Client: The target is the iron-sulfur cluster assembly protein CyaY from Pseudomonas syringae pv. tomato: MSLTEARFHDLVDATQQNIEDVFDESGLDVDLENSAGVLTVKFEGGSQLIFSRQEPLRQLWLAAKSGGFHFDYDEEESRWACDTSDELLSEMLARMTFEQAGADLDFSEI

The starting design is a 65-residue minibinder: SSEAEAQIADMLRTAKKLGLTEEELEEIQREAFEESPGEGDEEEYRLDVYKRVFEKLEEKYRQQQ

A model of the two together, with the target as the first chain:
């Protein structure tokens, strides 16, 4: 079952806000920018995470140092899963934040 | 590099999912490269081009609908 366009954008907006809140509460020295629906997280070491969306495919897009990943939203489980690996966005964020910033943050609410 | 290769593979996979040709993707990559200001370190520049490619892929898709 596909999401409506409006529902999809609401979900991505909420997800991006929740991600921002994790970083804001973390105490990490990161630069957060959210502009035109794109969230950029820049770590002190210079590497980044970029969160955007692909509306025609109803996917959340994450660009990380290791590559680009695309997530489908599971309405029944209320979570984003990677379309190639089925790994959860929350799990990937925890791993990528550790890889790129050396920080052990809790993304379980994402 | 392996990071650049992963980005290119992702661009190609996404273009295919949107029904765009490799030729259309190559044009989009060229445009994104030309439009990027080339500022920042290597990673910032590479990510800027990557982000621009994705914006253009979606725009191209909408034009063809």
């Amino acid at each position: 079952m596909s999401l409506t366009e409006a529902r999809f954008h609401d979900l991505v907006d909420a997800t991006q806000q929740n991600i921002e809140d994790v970083f804001d509460e973390s105490g990490l020295d990161v630069d957060l920018e959210n502009s035109a629906g794109v969230l950029t997280v820049k770590f002190e070491g210079g590497s980044q995470l970029i969160f955007s969306r692909q509306e025609p495919l109803r996917q959340l897009w994450l660009a990380a140092k290791s590559g680009g990943f695309h997530f489908d939203y599971d309405e029944e489980e209320s979570r984003w899963a990677c379309d190639t690996s089925d790994e959860l966005l929350s799990e990937m964020l925890a791993r990528m934040t550790f890889e790129q910033a050396g920080a052990d943050l809790d993304f379980s609410e994402i | 590099s392996s990071e650049a290769e992963a980005q290119i593979a992702d661009m190609l996979r996404t273009a295919k999912k949107l029904g765009l040709t490799e030729e259309e993707l190559e044009e989009i990559q060229r445009e994104a490269f030309e439009e990027s200001p080339g500022e920042g370190d290597e990673e910032e520049y590479r990510l800027d081009v990557y982000k621009r490619v994705f914006e253009k892929l979606e725009e191209k898709y909408r034009q063809q609908q």

Where do they meet?

Consultant: Binder helices 1 and 3 lie across target strands carrying I50, W61, A63 and H70, beside the target's helical P56 and L57. Binder L47, Y50 and F54 cover the strands, while salt bridges reach target K42, E55 and D83. All structures and binding outcomes here are computer predictions, not measurements.

Client: The first trial changes the binder's E to M at position 3, F to W at 54, E to Q at 55 and R to Y at 62. Can it out-bind the start?

Consultant: No, it is predicted to fall far short. Binder F54 originally rests against target Q54, W61 and H70, and binder R62 pairs with target E55. The variant has no reliable placement, so its contacts cannot explain the loss. The start remains the working design.

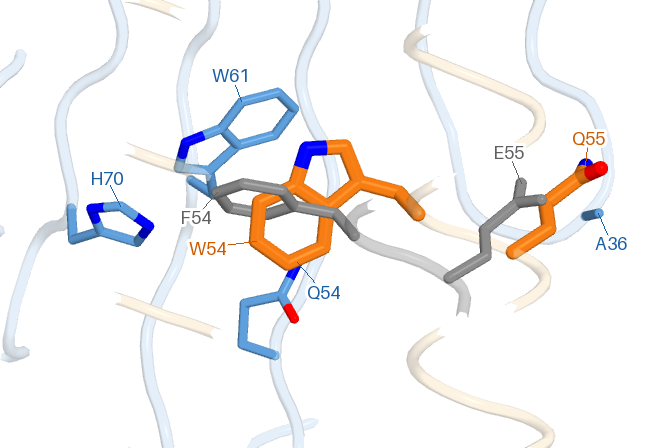
F to W at 54 and E to Q at 55 near target Q54, W61 and H70, with old side chains gray, new ones orange and target residues blue. In every panel, a dashed line is a polar contact in that particular model; some don't hold up in repeat predictions, and the text doesn't count them.

Client: Take E to Y at position 3, E to S at 43, K to I at 51 and F to H at 54. Stronger or weaker?

Consultant: Much weaker, by prediction. The replacements disturb residues touching target K65, S47 and W61, and no dependable new arrangement emerges to single out a culprit.

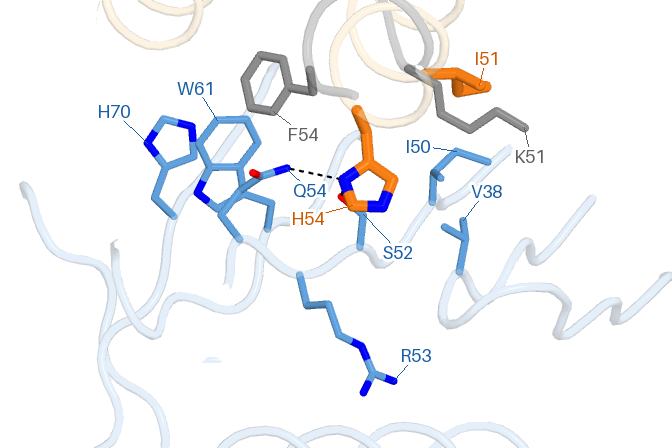
F to H at 54 and K to I at 51, with target V38, I50 and W61.

Client: Is K to L at position 51 enhancing, neutral or detrimental?

Consultant: Enhancing for predicted affinity. On helix 3, lysine only grazes target V38 and W61, whereas leucine settles against target I50 and W61. A branched hydrocarbon probably suits this nonpolar patch better than a charged side chain that prefers water. Although binder E43 loses its contact with target S47, L51 enters the working design.

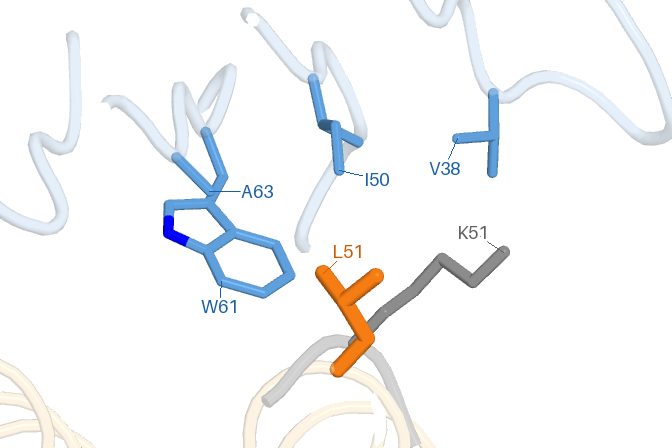
K to L at 51, with target V38, I50, W61 and A63.

Client: Can A to L at position 6, L to E at 18, Y to S at 50 and R to K at 62 beat that?

Consultant: No, predicted binding is far poorer, with no trustworthy pose. Binder L18 normally covers target P56 and L57, and binder Y50 covers target W61 and A63. Placing a charge against the first pair may be costly, but that replacement is not isolated.

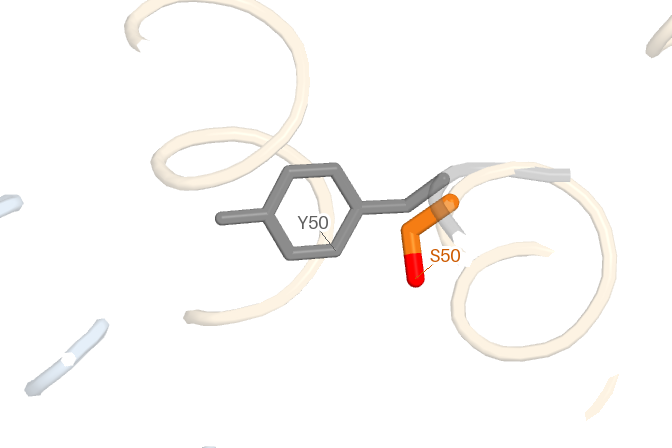
Y to S at 50, with the old binder overlaid on the new pose and no target residue close enough to draw.

Client: Stronger or weaker with K to F at position 17, E to D at 43, F to L at 54 and E to L at 58?

Consultant: Far weaker in the prediction, and the placement is uncertain. Binder K17 offers both a hydrocarbon stem to target L57 and a charge to target D83. Phenylalanine cannot supply that charge, which may contribute.

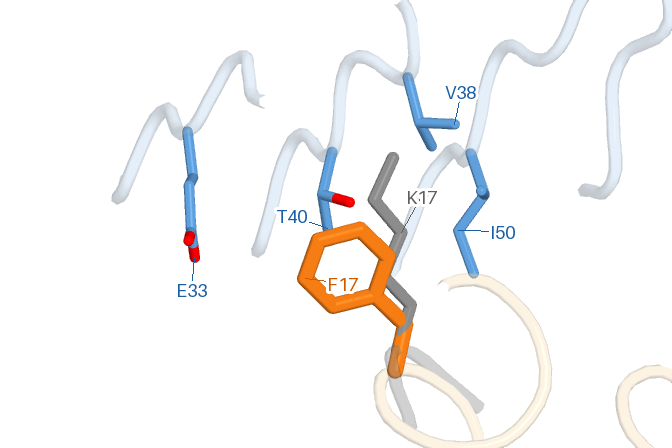
K to F at 17 in overlay, with target E33, V38, T40 and I50.

Client: How would you classify E to M at position 3, Q to F at 7, A to K at 9 and E to Q at 58?

Consultant: Enhancing, as modelled, and all four join the working design. On helix 1, M3 lies more fully against target K65, F7 gains contact with target G67, and K9 finds no steady partner. Binder Q58 keeps a hydrogen bond to the target backbone at E55 and adds one at R53. Binder E43 also gains hydrogen bonds, while Y50 loses one. Added packing and less negative charge near target E55 could both help.

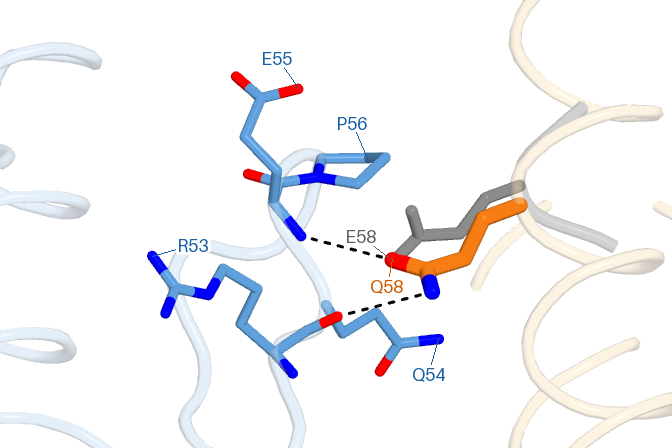
E to Q at 58, with target R53, Q54, E55 and P56.

Client: Can D to S at position 10, R to L at 13, E to M at 55 and Q to H at 58 improve binding?

Consultant: No, the computed result is far worse. The old side chains hydrogen-bond to target H70 and the target backbone, and pair with target D83. Several polar links change together, and what takes their place is unresolved.

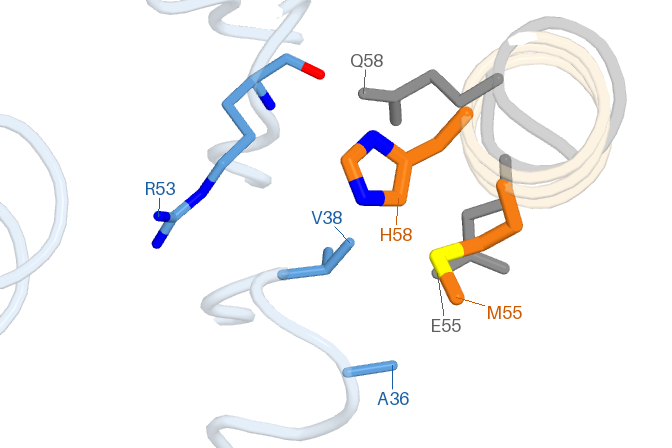
Q to H at 58 and E to M at 55 in overlay, with target A36, V38 and R53.

Client: Next come L to M at position 18, L to H at 47, Y to Q at 50 and R to Y at 62. Stronger or weaker?

Consultant: Predicted to be much weaker, without a settled pose. Binder L47 lies on target Q48, I50 and A63, a largely nonpolar seat that may suit histidine poorly. The other replacements could matter too.

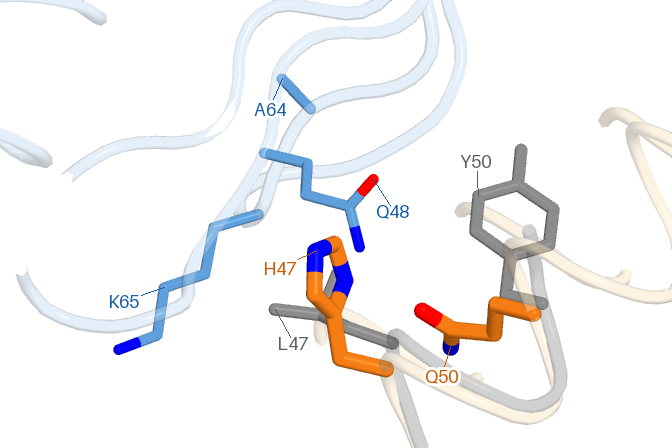
L to H at 47 and Y to Q at 50 in overlay, with target Q48, A64 and K65.

Client: Classify D to T at position 10, E to H at 44, F to W at 54 and R to Y at 62.

Consultant: Strongly detrimental to predicted binding. The charges that pair with target K42 and E55 go, and partners of target H70 and W61 change shape. The new geometry is too uncertain to apportion blame.

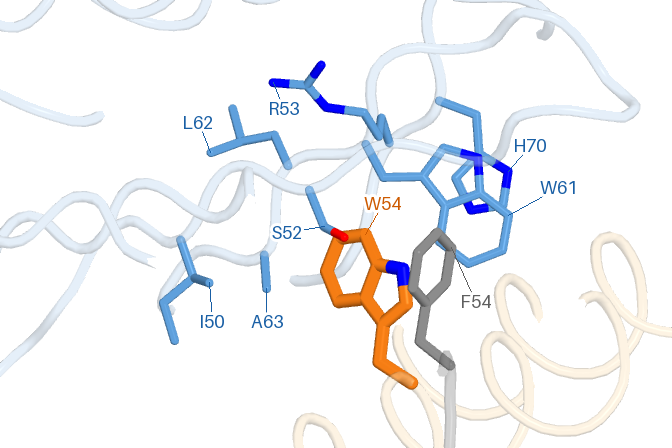
F to W at 54, with target R53, W61 and H70.

Client: Can T to L at position 14, L to T at 18, E to S at 43 and Y to F at 50 out-bind the working design?

Consultant: No, it is expected to trail badly, and it docks unreliably. Phenylalanine lacks the hydroxyl available for binder Y50's hydrogen bond to target W61. The shorter residues at 18 and 43 might also struggle to reach target L57 and S47.

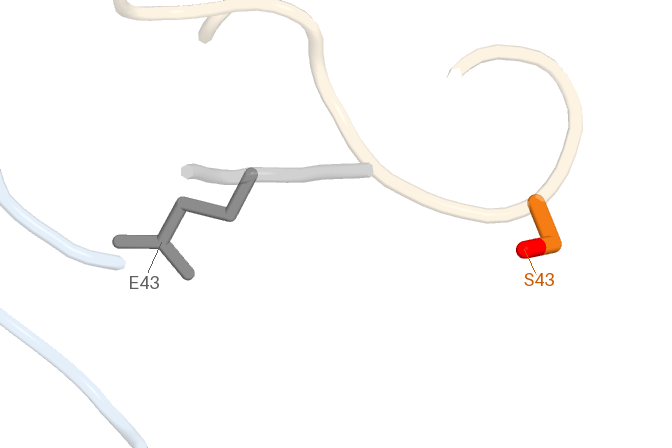
E to S at 43 in overlay, with no target residue close enough to draw.

Client: Stronger or weaker with only R to Q at position 13?

Consultant: Neither; predicted binding is about equal, so R13 stays. Glutamine gives up the salt bridge to target D83, and binder Y50 leaves target W61, but binder F7 gains packing and D10 bonds to that tryptophan. Either the bridge contributes little or these adjustments offset it.

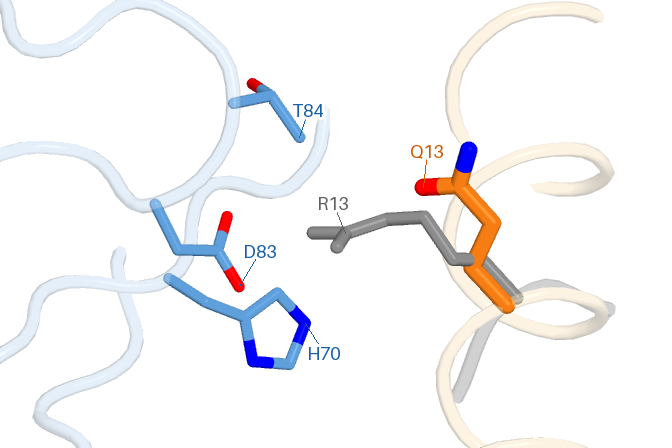
R to Q at 13, with target H70, D83 and T84.

Client: Is E to T at position 55 enhancing, neutral or detrimental?

Consultant: Neutral in the prediction, and it is not kept. Binder E55 merely brushes target V38, and threonine has no lasting contact, so there seems little to lose here.

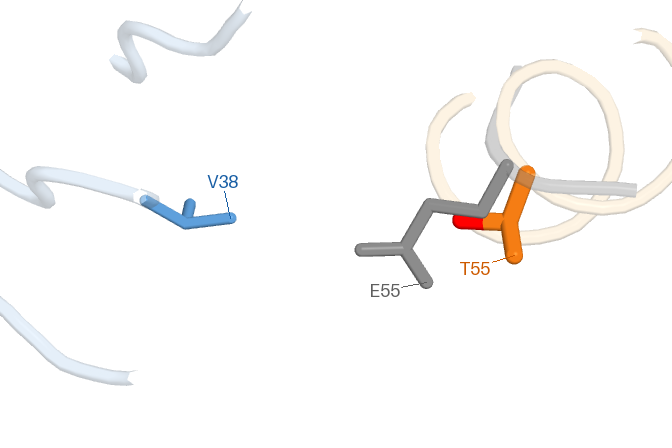
E to T at 55, with target V38.

Client: Can E to A at position 44, Y to A at 50, E to Q at 55 and Q to E at 63 do better?

Consultant: No, modelled binding drops sharply. Binder A44 loses the bridge to target K42, and A50 keeps none of the tyrosine's contacts with target W61, A63 and G68. The binder shifts, bringing its Q55 onto target A36 while helix 1 loses contacts with target G67, H70 and D83. The cost may therefore be spread across the interface.

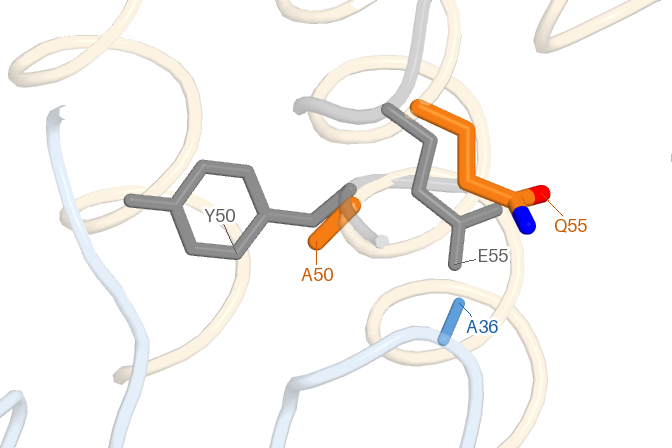
Y to A at 50 and E to Q at 55 in overlay, with target A36.

Client: Consider E to N at position 44, Y to M at 50, F to I at 54 and R to H at 62. Stronger or weaker?

Consultant: Far weaker, as computed. Both aromatic neighbors of target W61 are replaced, along with the partners of target K42 and E55. No credible pose shows which loss matters.

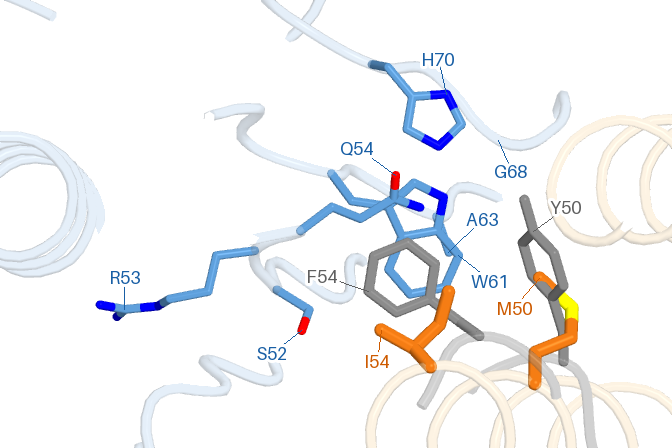
F to I at 54 and Y to M at 50, with target Q54, W61 and A63.

Client: What is the effect of E to Q at position 43, L to F at 51, Q to K at 58 and Y to V at 61?

Consultant: Highly detrimental to predicted affinity, despite a new salt bridge from binder K58 to target E55. Binder V61 still touches target P56, but position 43 loses its hydrogen bonds to target S47 and Q48, and position 51 trades target W61 for V38 and I50. Those losses may outweigh the new charge pair.

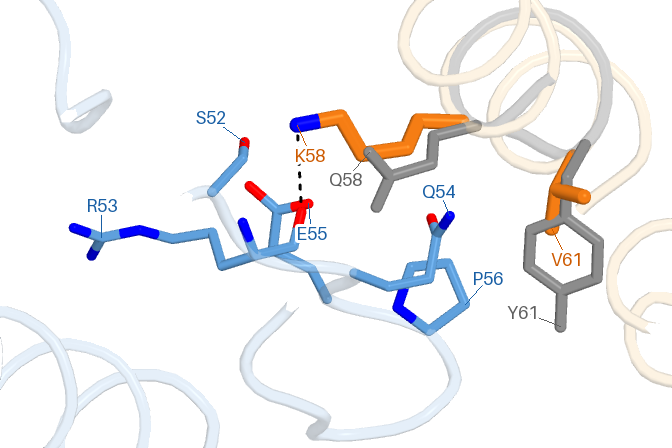
Q to K at 58 and Y to V at 61, with target R53, E55 and P56.

Client: Can I to L at position 8, Y to A at 50, F to Q at 54 and R to Y at 62 out-bind the working design?

Consultant: Yes, it is predicted to, and all four are carried forward. Binder A50 and Q54 both touch target W61, and the glutamine adds hydrogen bonds to the target's own Q54. Binder Y62 exchanges a salt bridge for a hydrogen bond to target E55, and rests on that residue and P56. Position 8 still has no steady contact.

Glutamine plausibly satisfies a polar neighbor as phenylalanine cannot, but no replacement earns the credit alone. A50 and Y62 both appear in much poorer variants, so context seems to matter.

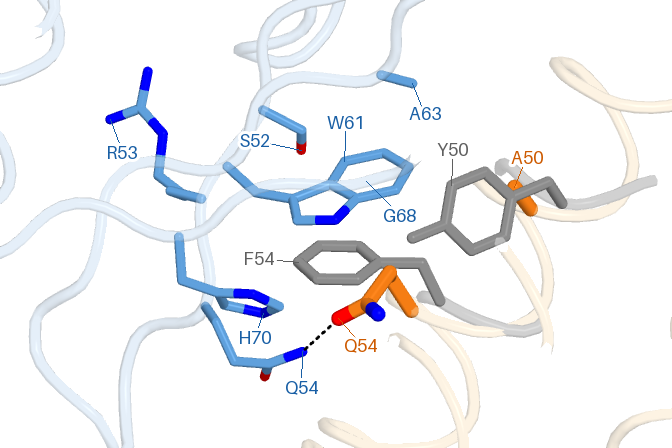
F to Q at 54 and Y to A at 50, with target Q54, W61 and H70.

Client: Stronger or weaker with E to A at position 44 alone?

Consultant: Neither; the prediction is a tie, and E44 stays. In this working design it only skims target K42 and Q48, and alanine still skims the latter, so little changes.

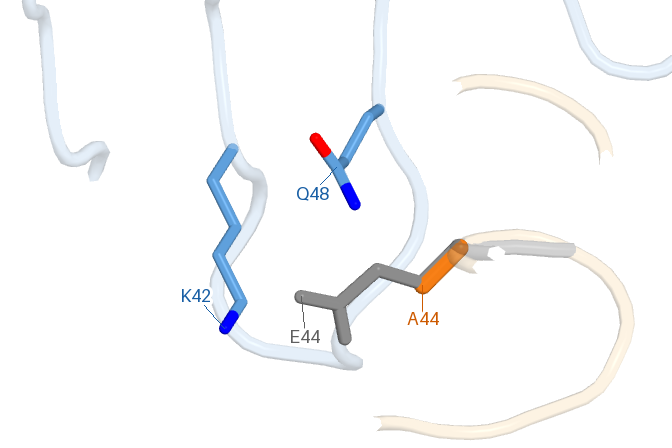
E to A at 44, with target K42 and Q48.

Client: Classify M to Y at position 3, D to W at 10, E to D at 43 and L to F at 51.

Consultant: Severely detrimental, by prediction. Binder Y3 reaches target G67 and G68, and binder W10 finds target Q54, L57, Q59 and H70, but the pose moves. Binder F7 leaves its patch, D43 has no stable partner, and F51 retains only target W61. The bulkier rings may gain their contacts at the expense of the overall fit.

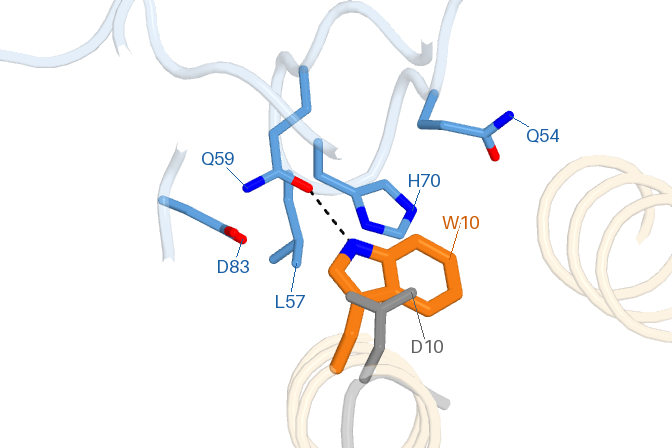
D to W at 10 in overlay, with target Q54, L57, Q59 and H70.

Client: Which design is best overall?

Consultant: The one from trial 16, which also inherits the replacements of trials 3 and 6. It has a confidently modelled interface and is predicted to bind far better than the start: SSMAEAFLKDMLRTAKKLGLTEEELEEIQREAFEESPGEGDEEEYRLDVALRVQEKLQEKYYQQQ

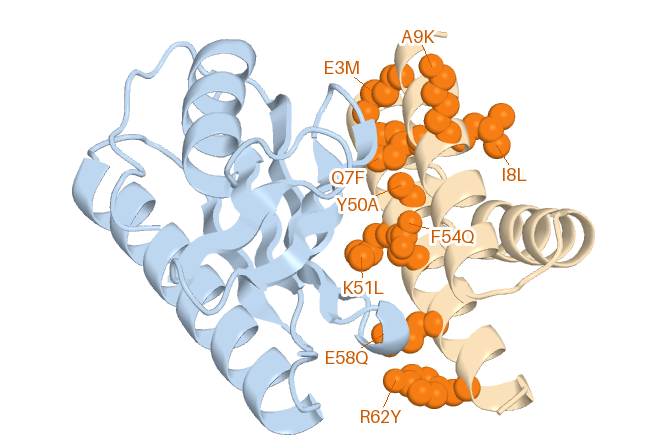
The final complex, with the target pale blue, the binder pale orange and side chains differing from the start as orange spheres.

Client: What does this target want from a binder?

Consultant: The predictions favor a compact nonpolar center, with binder L47, A50 and L51 over the target patch around I50, W61 and A63. Only leucine at 51 shows a benefit in isolation. Around that center, they favor hydrogen bonders: binder D10 for target W61 and H70, binder E43 for target S47, and binder Q54, Q58 and Y62 for target Q54 and E55.

At the edges, binder M3 and F7 cover the target's K65 to G68 stretch, binder L18 and Y61 cover target P56, and binder R13 and K17 face target D83. Binder positions 13, 44 and 55 each tolerate the single replacement tried.

The predictions disfavor combinations that put phenylalanine at 51, or that replace binder D10, L18 or E43, though none of those effects is isolated. They also disfavor gaining new contacts by sacrificing the fit of the two helices.